Mutating a minibinder against a helix-turn-helix protein

The target was a helix-turn-helix type 11 domain-containing protein, or possibly one domain of it. Its site consisted of helices bearing hydrophobic and basic side chains, together with a loop rich in acidic ones.

The target sequence was: MAEKLTKDTLAAITQEVVKIEAMKGKERKRERRSWKLRNTTLLLKKYQMLREHCEGVIPKLTEYENSIFDPEELNLESLMKYKARTKEMLDYFDLMFSSYCQYCHNQGPMAERRFNIIRQLYVFENSNENKSKNDLAAFYNIDSRTVDRDIKKASEELSIFLFGIDSLDDLSHVLFLS

The starting binder, 63 residues long, was: MSERERLREAARELIEFISNGDFDNAERLVDRAEESSEDFGGNSFFFEYLLFLLFFLTFSSPE

A model of the two together, with the target as the first chain:
Amino acid sequence: MAEKLTKDTLAAITQEVVKIEAMKGKERKRERRSWKLRNTTLLLKKYQMLREHCEGVIPKLTEYENSIFDPEELNLESLMKYKARTKEMLDYFDLMFSSYCQYCHNQGPMAERRFNIIRQLYVFENSNENKSKNDLAAFYNIDSRTVDRDIKKASEELSIFLFGIDSLDDLSHVLFLS
Amino acid sequence: MSERERLREAARELIEFISNGDFDNAERLVDRAEESSEDFGGNSFFFEYLLFLLFFLTFSSPE
Repeated sequence: MAEKLTKDTLAAITQEVVKIEAMKGKERKRERRSWKLRNTTLLLKKYQMLREHCEGVIPKLTEYENSIFDPEELNLESLMKYKARTKEMLDYFDLMFSSYCQYCHNQGPMAERRFNIIRQLYVFENSNENKSKNDLAAFYNIDSRTVDRDIKKASEELSIFLFGIDSLDDLSHVLFLS
Repeated sequence: MSERERLREAARELIEFISNGDFDNAERLVDRAEESSEDFGGNSFFFEYLLFLLFFLTFSSPE
């Protein structure tokens, strides 16, 4: 005996599918936020090194004992392509970092302190004058845990400027400084 | 082992770390290459390739 699906049975099935899709949506948003923060953190940590190796340093390939060429992926042409793409990302980063600077200025002294900490630690124009975490703690008369919290919050905010808003959580973070 | 073979092995290891989500070890591999290149005047093809490969793979990872 075959029975037709009732309206209530279809509604129950529909509710379960919606719950499953909502859970998948939340997981994807969490993974995307983690990806944004990871990439922002990597970019900050390597900013000076990437700039030095992109902007005007011809690779010293003639000084390498053997030229390393991999016709598939490990050759000079591939390296130059990666450098070109990275340079475009660094130019974009500079623009967004400036926008983040203006945002922090408008938010007030605590936000300005967070911005200046990441600028001086990672992005300072003269790489020989980049400050350490200890230097910054002493300068602002705060402890090292406060420096770490400022770095984390600044990195989270900057990641939204670099990679955009994916969810209400991202928007709330930017609008309410959560 | 030749420098080309060293680079290929390091690049495969880096790719494996990234594909497994082990970003900490991927960064350590590149940091070790940086330390080695500093002893020889910096900026070696070995280090530069791994540095930019790390960046390319990390930013190309799908969500």

The binder's third helix supplied most of the initial contacts, while its second helix lay along the target from R38 to M49. Each mutant was made from the best design so far, the incumbent. All structures, and all verdicts on whether binding rose, fell or held, were computed rather than measured.

Y49W, in the third helix, was predicted to be very harmful. The tyrosine had hydrogen-bonded to the backbone of target E73 and nestled against L74, S78, L79 and Y82. The mutant could not be placed reliably, but tryptophan is bulkier and lacks the hydroxyl, so it probably fitted poorly.

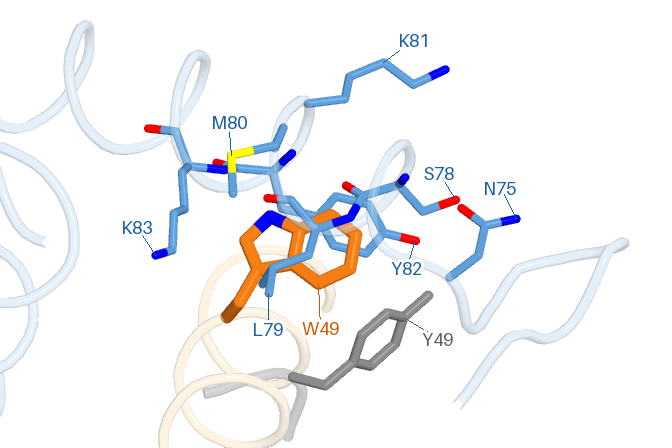
Y49W is overlaid on the earlier pose near target S78, L79 and Y82, with the old side chain gray, the new one orange and target residues blue. Only one of the repeated predictions is pictured each time, with dashes for its possible hydrogen bonds; the description keeps to bonds found in a majority of the models.

F56H outperformed the starting design in silico and became the incumbent. Both rings rested against target Y82 and R85, so the contacts did not explain the gain. A smaller, more polar ring may have suited these partly polar neighbors.

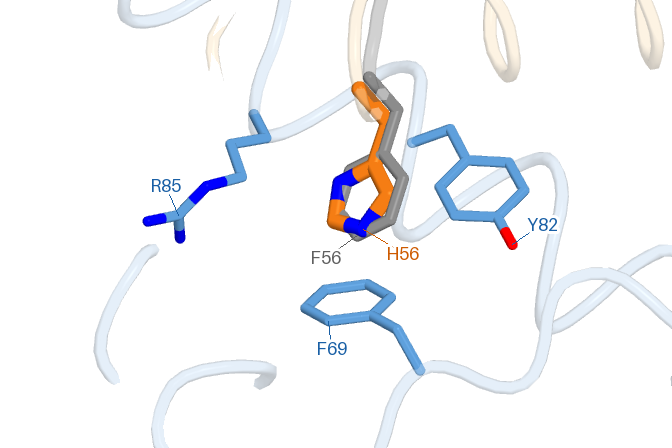
F56H is shown with target F69, Y82 and R85.

E63Q, at the binder's C-terminus, was predicted to be harmless but brought no gain and was not kept. Neither the incumbent's glutamate nor the new glutamine made lasting contact with the target.

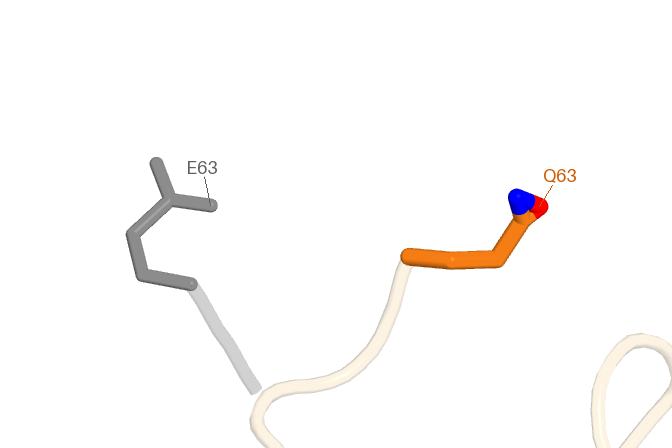
E63Q is shown with the old binder overlaid on the new pose and no target residue close enough to draw.

F23E/L53E sharply diminished predicted binding. Binder F23 had leaned on target R38, and binder L53 on target Y82. No dependable complex emerged. Replacing greasy side chains with charges plausibly spoiled that packing, though neither mutation was tested alone.

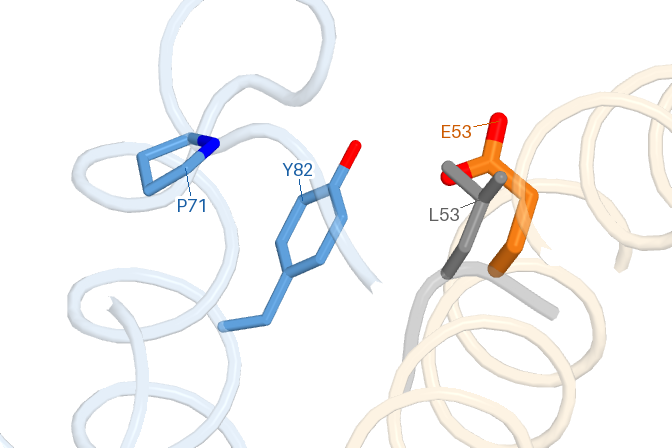
L53E is shown beside target P71 and Y82.

F52Y/L54F underperformed badly in silico. Binder F52 had been enclosed by target L50, H53, C54, L79, Y82, K83 and T86, while binder L54 met target L42. The mutant's placement was uncertain; a buried hydroxyl, a crowded ring at 54, or both could have been responsible.

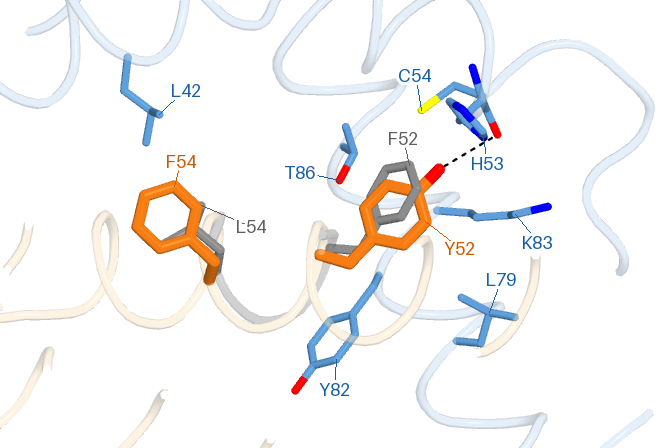
F52Y/L54F is shown among target L42, H53, C54, L79 and Y82.

For E27K/E34R, the prediction was a large loss of binding. Binder E27 had touched target L42 and formed a salt bridge with K45, and binder E34 had lain against target M49. The new contacts could not be established, but positive charges facing a lysine-rich helix would likely be repelled.

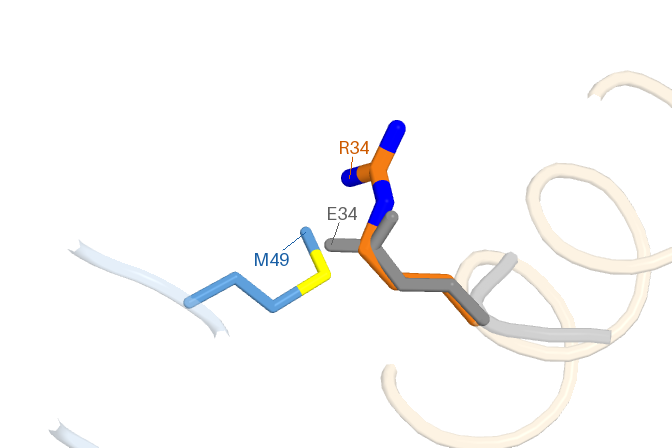
E34R is shown next to target M49.

E27D/E48A was predicted to be very harmful, and gave no trustworthy bound structure. Binder E48 had hydrogen-bonded to target H53, pressed against H53 and L79, and paired with K83. Alanine cannot supply those polar interactions, and the shorter aspartate at 27 might have fallen short of target K45.

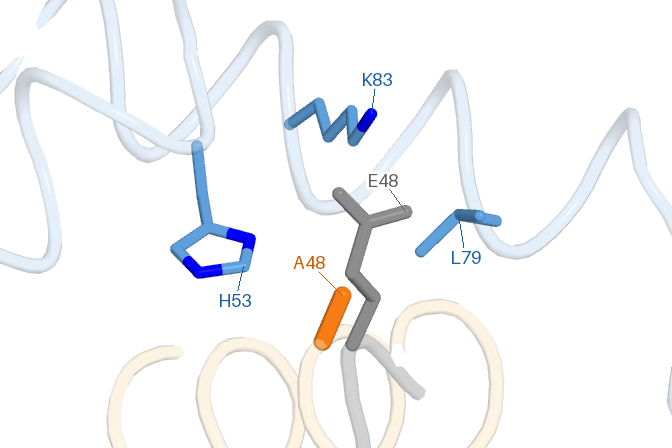
E48A is shown with target H53, L79 and K83.

A11V/T58S greatly boosted predicted binding, and both mutations were carried forward. In the first helix, A11 had only grazed target L74, whereas valine reached P71. Binder T58 had made backbone hydrogen bonds with target W35 and N39 and touched L42; serine instead hydrogen-bonded to R38 and N39. Elsewhere, binder R8 gained a salt bridge to target E72 and binder F59 met target W35, while binder Y49 left target S78. Fuller packing on the loop, new hydrogen bonding, or both may have helped.

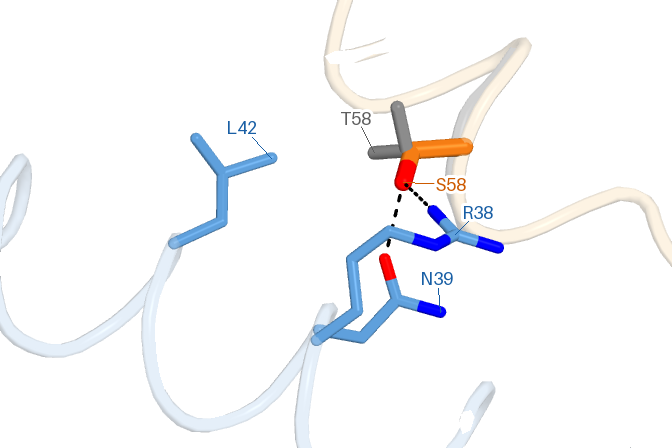
T58S is shown with target R38, N39 and L42.

E34V/E63Q outperformed that incumbent in silico and replaced it. Valine largely gave up the contact of binder E34 with target M49. Binder E63, which in this incumbent paired with target R32, gave way to a glutamine making a backbone hydrogen bond with target R38. Binder E27 also gained a salt bridge to target K46, while binder F47 lost target M49. E63Q had been neutral earlier, but in a different background, so the credit could not be assigned.

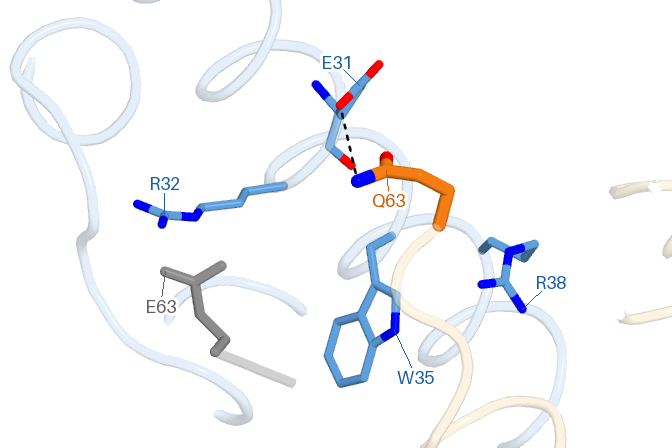
E63Q is shown near target R32, W35 and R38, with the old binder overlaid on the new pose.

F23L/E38H fell far below the incumbent in silico. Leucine still met target R38, and histidine lost only a glancing contact between binder E38 and target M49. Those small changes hardly explained the drop. Despite some added packing elsewhere, binder E27 lost target K46 and binder R12 no longer lay against target E72, which may have mattered more.

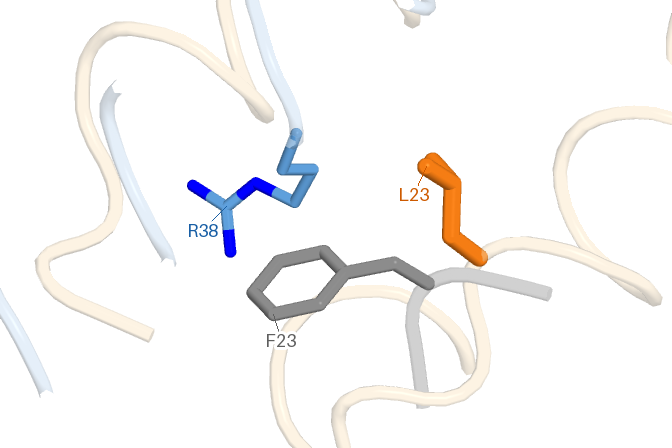
F23L is shown against target R38.

V11W/L54A was predicted to diminish binding severely. Binder V11 had sat on target P71 and binder L54 on target L42, and the mutant found no convincing placement. Tryptophan may have overfilled a space that accommodated valine, or alanine may have left a gap.

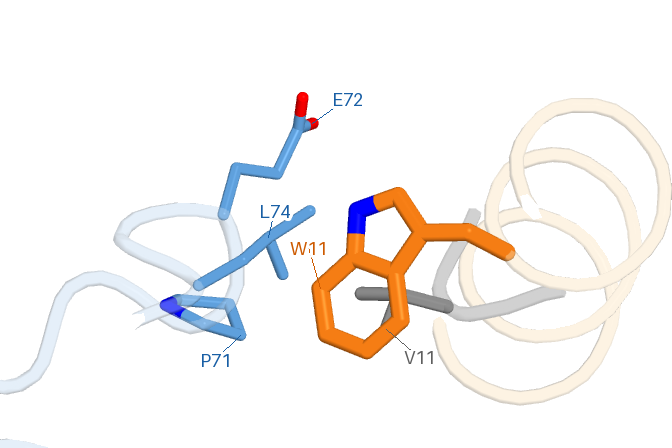
V11W is overlaid on the earlier pose beside target P71, E72 and L74.

F47L/E48S underperformed by a wide margin in silico. Leucine only brushed target H53, where the phenylalanine had packed. Serine kept a hydrogen bond to H53 but lost the glutamate's packing and its salt bridge with target K83. Although new contacts appeared elsewhere, the binder's first helix also lost packing on target P71 and L74. The hydrogen bond alone was apparently insufficient.

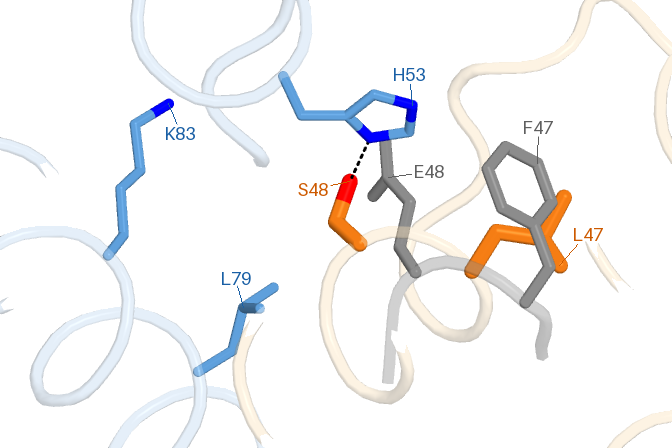
F47L/E48S is shown with target H53, L79 and K83.

R4E/F59M left predicted binding about the same, so the incumbent stayed. Binder R4 had lain against target L74 and hydrogen-bonded to its backbone; glutamate scarcely reached it. Methionine retained target W35, N39 and F163 but lost L43 and M89. Binder F55 exchanged target K46 for T86 and M89, perhaps compensating.

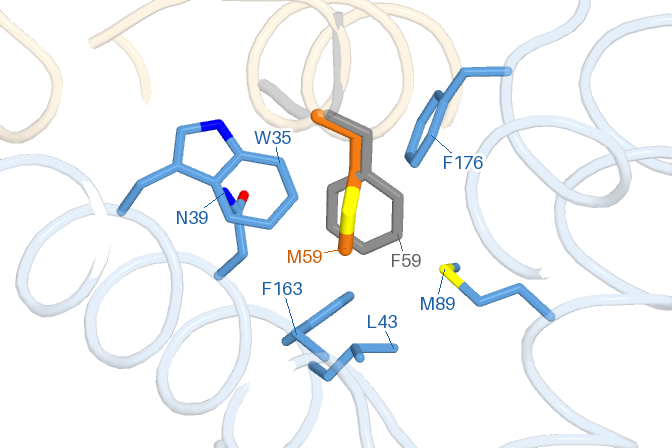
F59M is shown among target W35, N39, L43, M89 and F163.

F52R/S61D was predicted to do great harm. Binder F52 had filled the pocket around target L50, L79 and Y82, and binder S61 had made a backbone hydrogen bond with target W35. Burying arginine's charge seemed the likelier problem, but with paired mutations and no reliable complex, that remained an inference.

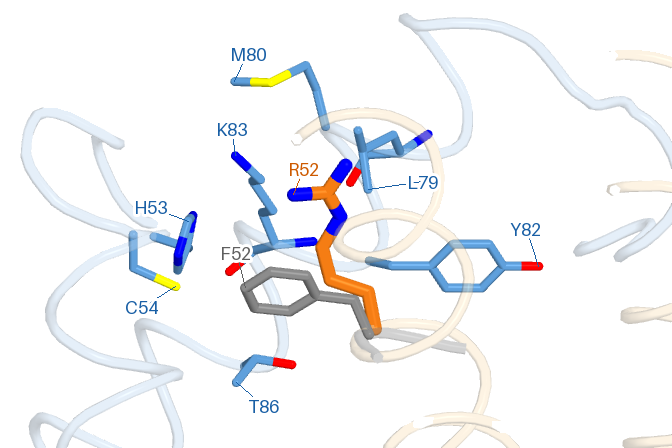
F52R is overlaid on the earlier pose among target H53, C54, L79 and Y82.

F59M alone was predicted to be harmless, with no advantage, and was not adopted. Methionine kept target W35, N39, M89 and F163 while losing L43, and binder F55 again picked up target T86 and M89. A flexible hydrophobic chain could apparently stand in for the ring.

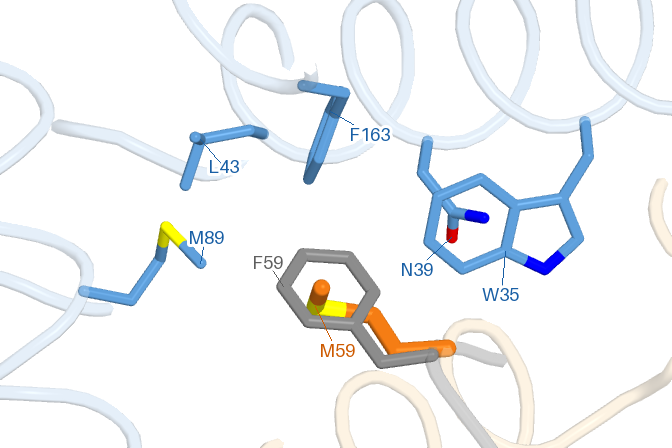
F59M is shown with target W35, N39, L43, M89 and F163.

S58E strongly diminished predicted binding. Glutamate traded serine's hydrogen bonds to target R38 and N39 for a salt bridge with R38 and contact with L42. Meanwhile, binder E27 lost its salt bridges to target K45 and K46. The longer, charged side chain may have gained its local partner by disturbing the neighboring interface.

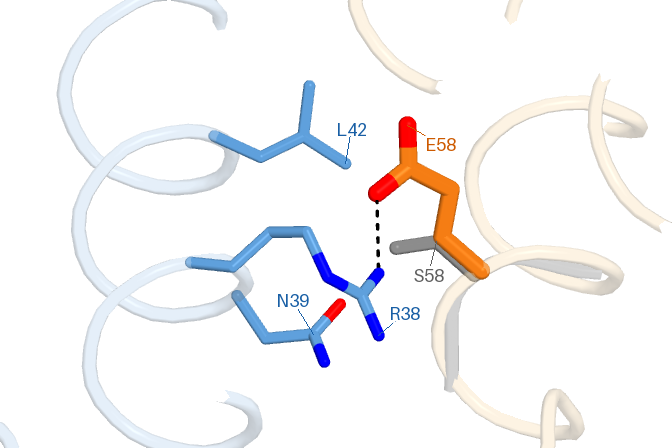
S58E is shown with target R38, N39 and L42.

The best design overall carried A11V/E34V/F56H/T58S/E63Q. It far outperformed the starting binder in silico, and its interface was predicted with confidence.

Its sequence was: MSERERLREAVRELIEFISNGDFDNAERLVDRAVESSEDFGGNSFFFEYLLFLLFHLSFSSPQ

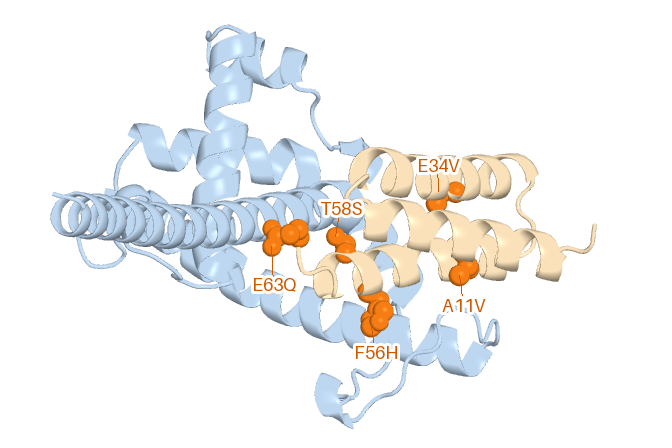
The final complex is shown with the target pale blue, the binder pale orange and the side chains that differ from the start as orange spheres.

The predictions favored a hydrophobic third helix, with binder F52 in the central pocket, Y49 bonded to the target loop's backbone, and L51, L53, L54 and F55 packed around them. Position 59 accepted phenylalanine or methionine, and position 56 preferred histidine to phenylalanine. Around that core, the favored binder offered E27 to target K45 and K46, E48 to target H53 and K83, a modest valine at 11 to target P71, and a small, neutral serine at 58 to target R38 and N39.

The clearest things to avoid in the binder were tryptophan at 49 and glutamate at 58. Less directly, since these mutations came in pairs, the predictions argued against charge or a hydroxyl at 52, charge at 53, resizing L54, great bulk at 11, removing the rings at 23 and 47, and shortening or replacing the glutamates at 27 and 48.